Student: The surface this nanobody covers is a patch of helices and loops on a SAM domain-containing protein from Rhizophagus.

The target sequence is: MSTTSTTPVNPIVIQMPYPYSPSPSNTSIHPTSIHPILSPTTNHELPSVTEFFLNLNQKYNCNNVYSKFENAFLEEEIMVNAIKDLTDEQMIKLGIVKIGWQKNIRQAAQRY

The starting binder is: EVQLVESGGGLVQAGGSLRLSCVASGITLSDDILAWYRQPPGNERDWVATIYEGTILYADSVKGRFTVSRDNAKNTLYLQMNSLEPEDTATYYCWDIVNSIWGQGTLVTVSS

Modelled complex:
Amino acid sequence: MSTTSTTPVNPIVIQMPYPYSPSPSNTSIHPTSIHPILSPTTNHELPSVTEFFLNLNQKYNCNNVYSKFENAFLEEEIMVNAIKDLTDEQMIKLGIVKIGWQKNIRQAAQRY
Amino acid sequence: EVQLVESGGGLVQAGGSLRLSCVASGITLSDDILAWYRQPPGNERDWVATIYEGTILYADSVKGRFTVSRDNAKNTLYLQMNSLEPEDTATYYCWDIVNSIWGQGTLVTVSS
Repeated sequence: MSTTSTTPVNPIVIQMPYPYSPSPSNTSIHPTSIHPILSPTTNHELPSVTEFFLNLNQKYNCNNVYSKFENAFLEEEIMVNAIKDLTDEQMIKLGIVKIGWQKNIRQAAQRY
Repeated sequence: EVQLVESGGGLVQAGGSLRLSCVASGITLSDDILAWYRQPPGNERDWVATIYEGTILYADSVKGRFTVSRDNAKNTLYLQMNSLEPEDTATYYCWDIVNSIWGQGTLVTVSS
């Protein structure tokens, strides 16, 4: 039996959603609705993954719950602006196994 | 040094059972989010199950046949595999998601 400390795969490869073309135009565009009164994203400096999860710990008044995911995200090179696009299965693969965690993380990530 | 070492793999007939072990050193497993993955020959790594405290989630393909457990006194994670099928043939890995540490894997071969 080998006792080496080498791992067979350094990072686990979690495929992000494929390159979608930028959202194919919403074919139900309302003629009178101005979907994008949204201002440009003027204050979207991305927090680090570390900051993002620390803020969640603070928001939900919990001890180091959300920071537990930091290393998996760093290893997979998942930036905060990609978090809203993670599927439930991808979140589970990153260790986010409780529905409440998944919802809280996705909700917090919407503004990025 | 932190290490995870899997064992218990081998050759088994379809319908049979095996129990895999993942022994940790350098860390305490009870505080971590842990997972089992498997890599069938020539294929990508597949998620099998994740455990954190009392929450365990399984991939649909193994639900009802595989059981994860943990022995904190032995710092060991287990995977009990029952009703094995040839499609379960793979190298099985444990992963400490919090520290992002993988074991070297243990091979399970299920003959038809």

What does that patch offer?

Tutor: A nonpolar stretch, including target F69, I92, L94, G95 and V97, bordered by polar K68, N71 and E75. Numbering is sequential along each chain, with no antibody scheme. Every structure and effect here is predicted, and none is measured.

Student: Could D31->L/Y52->F, in CDR1 and CDR2, boost affinity?

Tutor: No, predicted binding stays about level. Position 31 only grazes target K68 either way. Y52 rests against target K68 and W101, while F52 keeps just W101 in a shifted pose. The hydroxyl seems dispensable here, and the starting design remains the current lead.

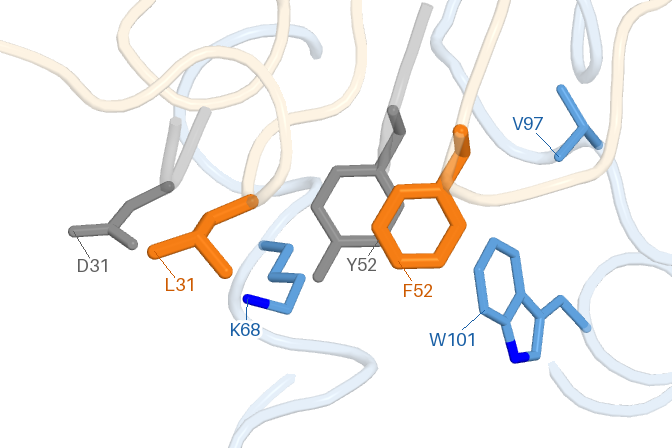
D31->L/Y52->F near target K68, V97 and W101, with old side chains gray, new ones orange and target residues blue. Each close-up shows one of several predicted models, with close polar atoms joined by dashes; some don't hold up in repeat predictions, and the text doesn't count them.

Student: Does Y52->R/N99->Y, in CDR2 and CDR3, help, or is it a liability?

Tutor: It's a predicted liability, with no reliable pose. Arginine may be unwelcome beside positively charged target K68, but N99, which only brushes target N71, changes too, so the cause is unclear.

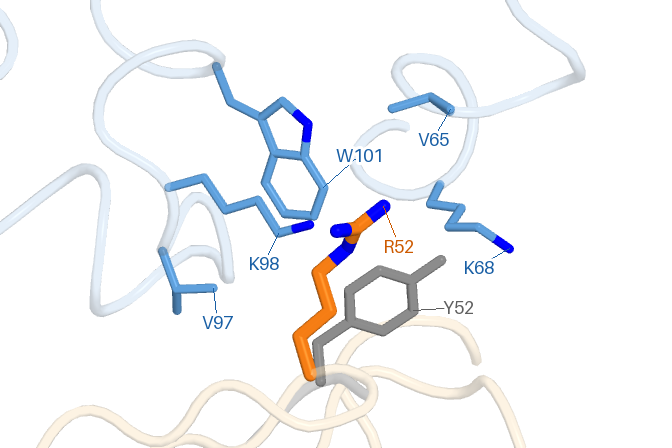
Y52->R with target K68, V97 and W101.

Student: How does binding shift with I33->R/T50->I, in CDR1 and CDR2?

Tutor: Downward, in the prediction, and the docking becomes uncertain. In the lead, I33 lies against target F69 and G95, and T50 against target V97. A charge on that nonpolar surface could be costly, though either mutation may contribute.

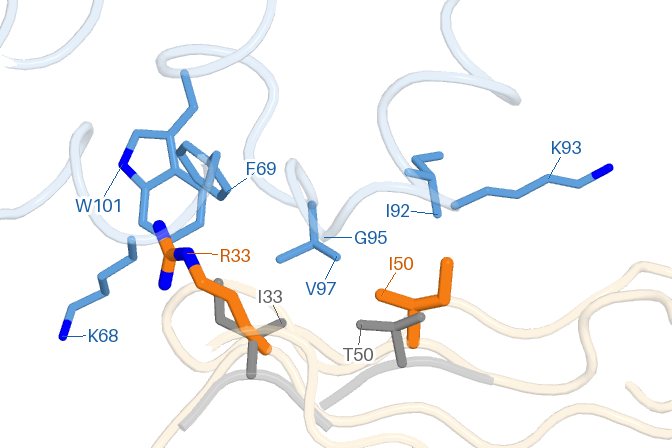
I33->R/T50->I with target F69, G95 and V97.

Student: Is the Y52->S/S100->G variant, in CDR2 and CDR3, less sticky?

Tutor: No, it's predicted to be about equally sticky. S52 barely reaches the target, and G100 gives up serine's hydrogen bond to target E75. The pose shifts, pulling binder I97 off target L94 and G95. Perhaps new contacts compensate: binder R45 forms a salt bridge with target E76, and binder W95 meets target A72.

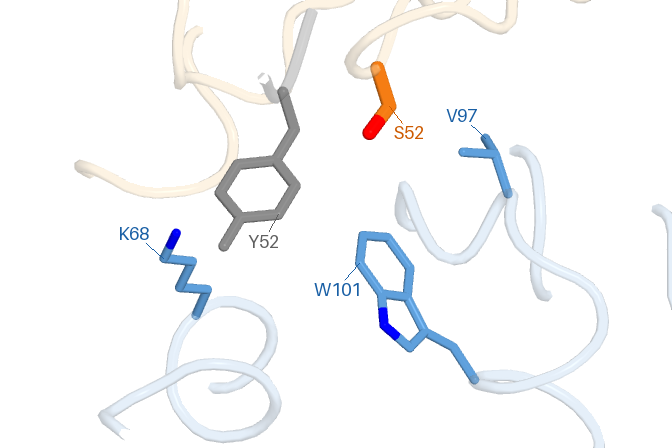
Y52->S with target K68, V97 and W101.

Student: Could T55->I, in CDR2, boost affinity?

Tutor: Yes, the prediction improves, and this becomes the current lead. Threonine touches target V97, while isoleucine also reaches K98. Replacing a hydroxyl with hydrocarbon plausibly suits the valine and the lysine's nonpolar stem. The pose adjusts too, bringing binder Y52, W95 and S100 against target V97, A72 and N71, respectively.

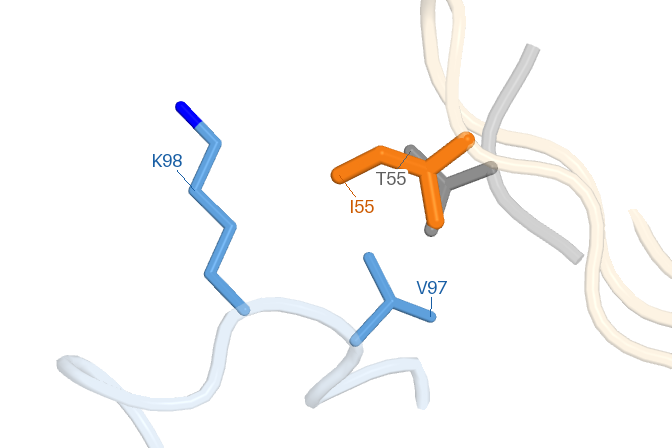
T55->I with target V97 and K98.

Student: Is T50->L/I55->T, both in CDR2, an improvement or a liability?

Tutor: A predicted liability, without a dependable pose. It undoes the isoleucine's gain, and leucine at 50 may also crowd target V97.

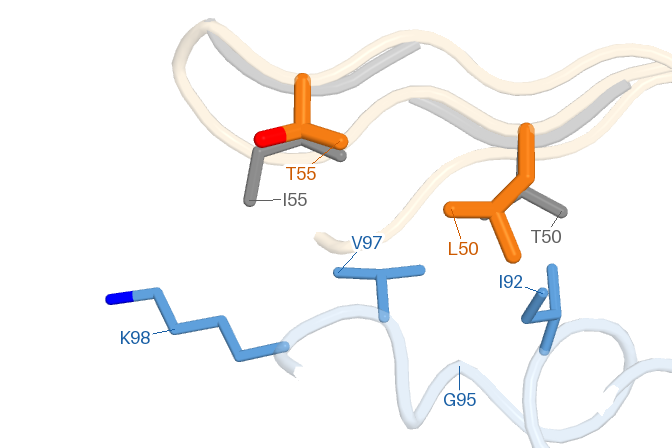
T50->L/I55->T with target V97 and K98.

Student: Which way does binding move with T50->L/S100->K?

Tutor: Sharply downward, as modelled, with no clear docking. T50 sits against target V97, and S100 touches target N71 and hydrogen-bonds to E75. Lysine looks like a partner for that glutamate, but any benefit fails to show alongside L50.

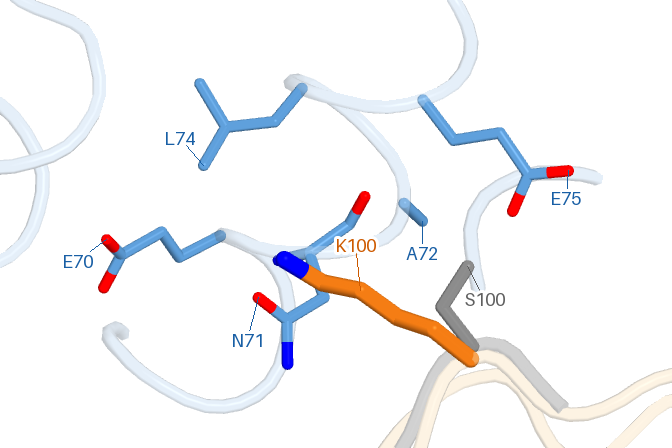
S100->K with target N71, A72 and E75.

Student: Does I97->L, in CDR3, make the binder less sticky?

Tutor: Yes, less sticky in the prediction. Isoleucine covers target L94 and G95, whereas leucine keeps only L94 as the pose moves. The two are isomers, so the position of the branch probably matters.

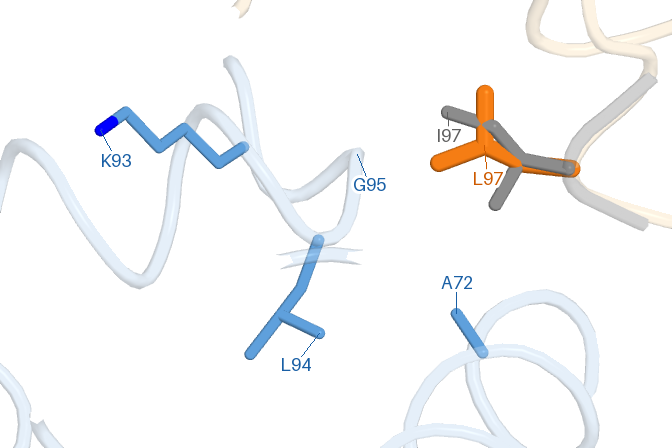
I97->L with target L94 and G95.

Student: Could I33->H/I97->Y strengthen binding?

Tutor: No, predicted binding falls steeply, and no convincing pose emerges. Both isoleucines meet target G95, with I33 also against K68 and F69, and I97 against L94. Glycine lets a neighbor approach the backbone closely, and rings may fit that space poorly.

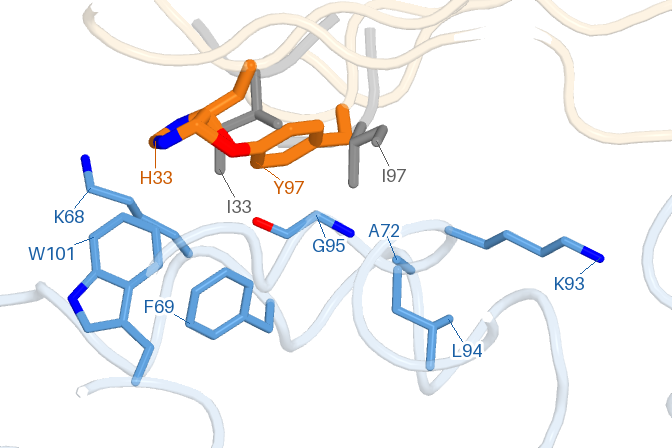
I33->H/I97->Y with target F69, L94 and G95.

Student: Does I33->R alone help or hurt?

Tutor: It's predicted to hurt badly, leaving the pose unresolved. This isolates the arginine, which probably brings too much length and charge to the site formed by target K68, F69 and G95.

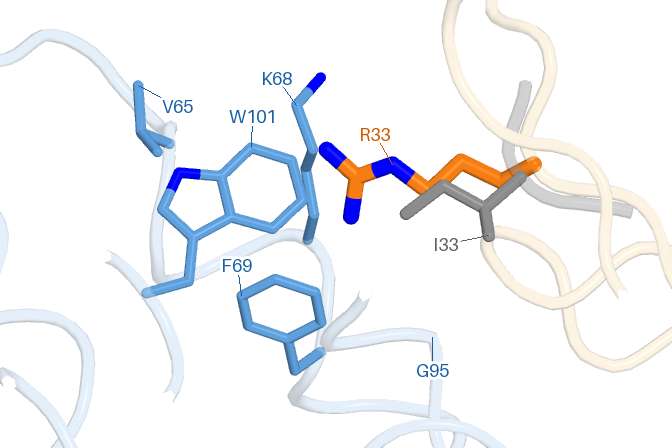
I33->R with target K68, F69 and G95.

Student: How does binding respond to V98->L, in CDR3?

Tutor: Computed binding drops steeply, with no trustworthy pose. V98 hydrogen-bonds to target N71 through its backbone, which leucine could also do, so the contacts don't explain this. Valine's branch next to the backbone may help shape the loop.

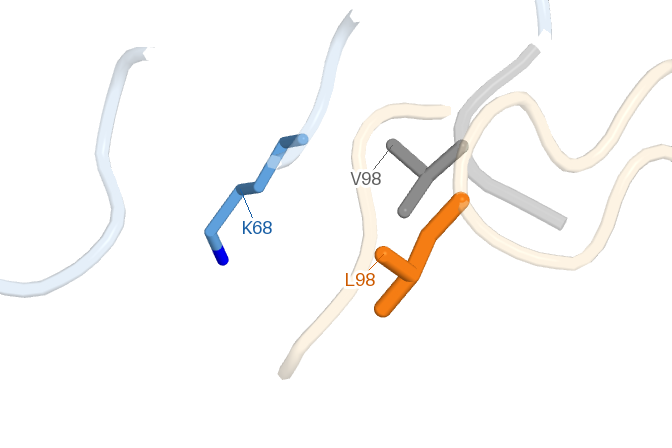
V98->L beside target K68.

Student: Is the I33->T variant less sticky?

Tutor: Yes, much less in the prediction, and its placement is uncertain. Threonine branches like isoleucine but is smaller and polar, suggesting that target F69 and G95 need a fuller nonpolar cover.

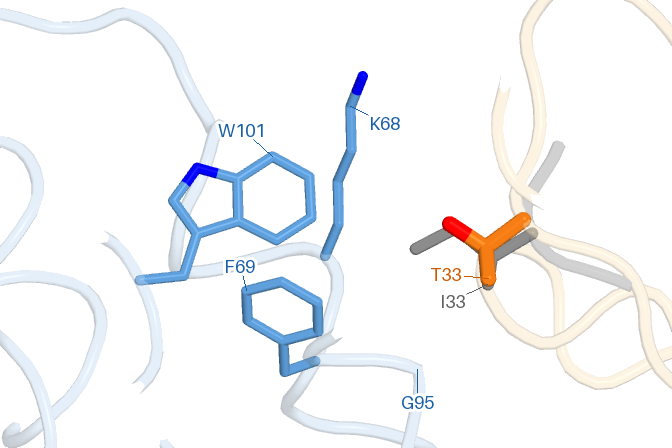
I33->T with target K68, F69 and G95.

Student: Could I97->F raise affinity?

Tutor: No, expected affinity is far lower, with no settled pose. Phenylalanine is nonpolar too, so that property alone seems insufficient against target L94 and G95.

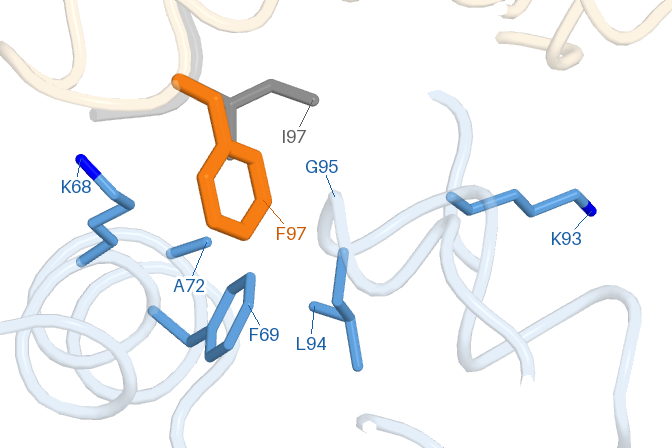
I97->F with target F69, L94 and G95.

Student: Is I97->Q/S100->N a gain or a liability?

Tutor: A large predicted liability, with uncertain docking. Glutamine replaces the nonpolar cover on target L94 and G95, and asparagine changes the partner of target E75. The other results at 97 point to glutamine, though this pair can't establish that.

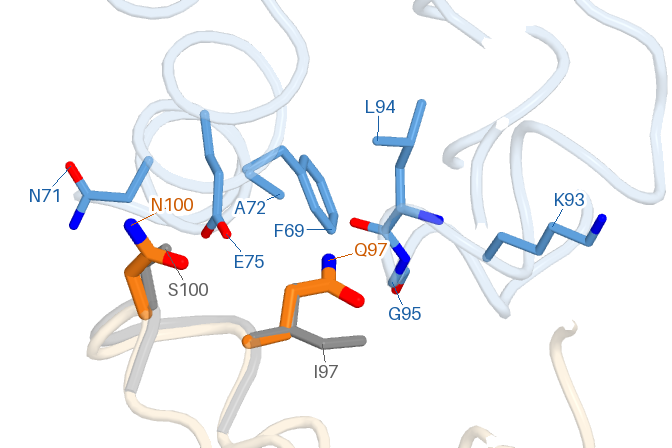
I97->Q/S100->N with target E75, L94 and G95.

Student: How does binding shift with L57->H/V98->T, in CDR2 and CDR3?

Tutor: Strongly upward in the prediction, making this the current lead. H57 keeps leucine's contacts with target I92 and V97 and adds a hydrogen bond to the V97 backbone. T98 preserves valine's branching and its backbone bond to target N71. Binder D31 also gains a salt bridge with target K68. The histidine's bond is an attractive explanation, but neither mutation appears alone.

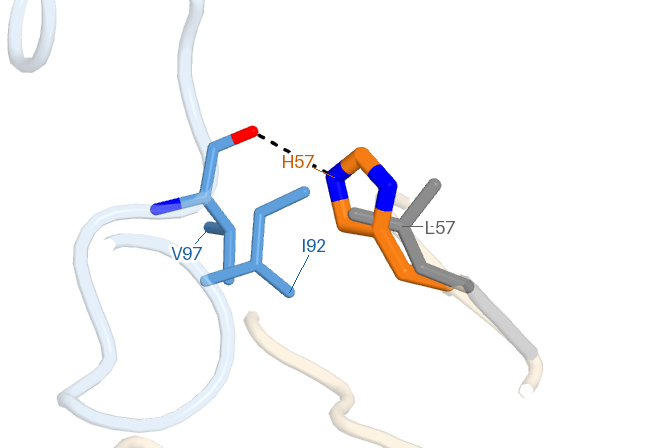
L57->H with target I92 and V97.

Student: Does G54->T/S100->G, in CDR2 and CDR3, make it less sticky?

Tutor: No, it's predicted to be stickier, and it becomes the current lead. Position 54 has no lasting target contact before or after. G100 loses the hydrogen bond to target E75 and only skims N71, while binder T98 gains contact with target K68. The contacts don't clearly explain the gain, which might involve loop shape.

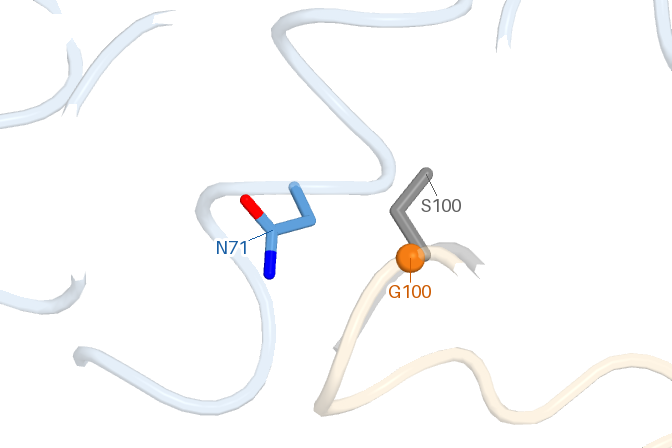
S100->G beside target N71.

Student: Could H57->Y/G100->L boost affinity?

Tutor: No, predicted binding is much weaker. Y57 keeps histidine's packing and hydrogen bond, and L100 presses against target N71. But the pose shifts, and target K68 loses its backbone hydrogen bond with binder D31 and its packing with I33 and Y52. The added bulk may lever the binder away from that lysine.

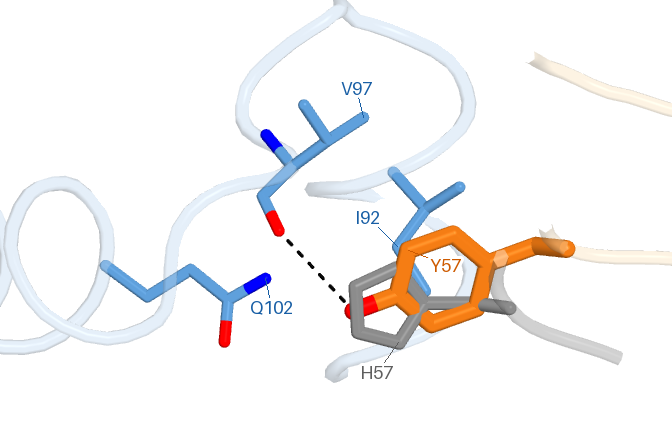
H57->Y with target I92, V97 and Q102.

Student: Does I33->D/I55->P improve binding, or set it back?

Tutor: It's a large predicted setback, with no credible pose. Aspartate might pair with target K68, but it puts charge against F69 and G95. Proline constrains CDR2 and removes the isoleucine lying on target V97 and K98. Either could be responsible.

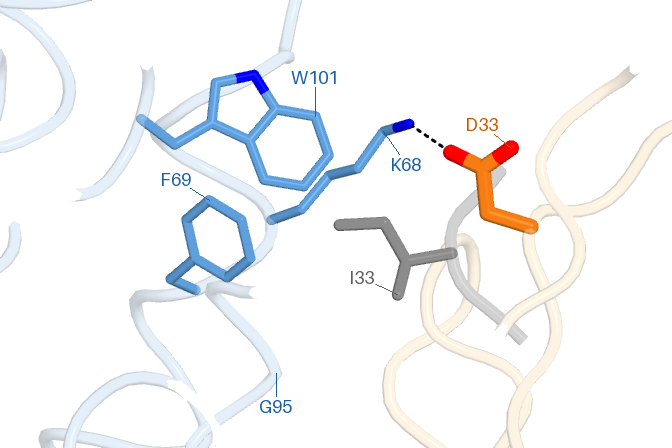
I33->D with target K68, F69 and G95.

Student: Which design comes out best overall?

Tutor: The one carrying G54->T/T55->I/L57->H/V98->T/S100->G. It is predicted to bind far better than the start, and its interface is modelled with confidence.

Its sequence is: EVQLVESGGGLVQAGGSLRLSCVASGITLSDDILAWYRQPPGNERDWVATIYETIIHYADSVKGRFTVSRDNAKNTLYLQMNSLEPEDTATYYCWDITNGIWGQGTLVTVSS

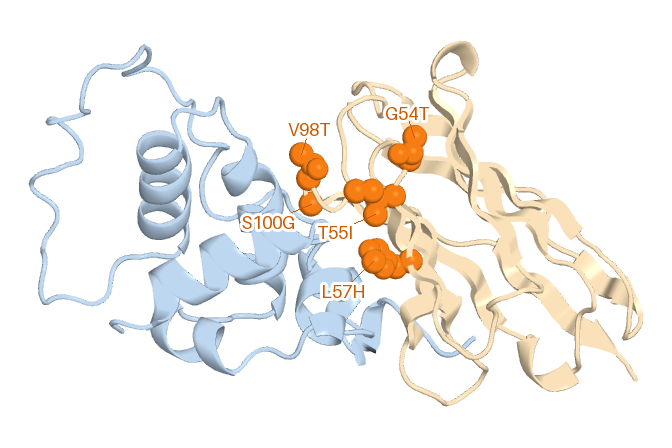
The final complex, with the target pale blue, the binder pale orange and side chains that differ from the start as orange spheres.

Student: So what does this target want from a binder?

Tutor: The predictions favor closely fitted nonpolar side chains at the center: binder I33 on target F69 and G95, and I97 on L94 and G95. Every replacement tried at those positions comes with weaker predicted binding. Around target V97, they favor isoleucine at 55, a compact threonine at 50, and a histidine at 57 that both packs and bonds to the backbone, although the evidence for 50 and 57 comes from paired mutations.

At the polar edge, the favored design holds target K68 with binder D31, Y52 and T98, and N71 with the backbone of T98. Framework W47 covers target I92 and K93, and W102 hydrogen-bonds to E75. Position 52 tolerates some change, and 100 seems best kept small. The predictions argue against charge or polarity at 33, reshaping 97, leucine at 98, and added bulk that may disturb the hold on target K68.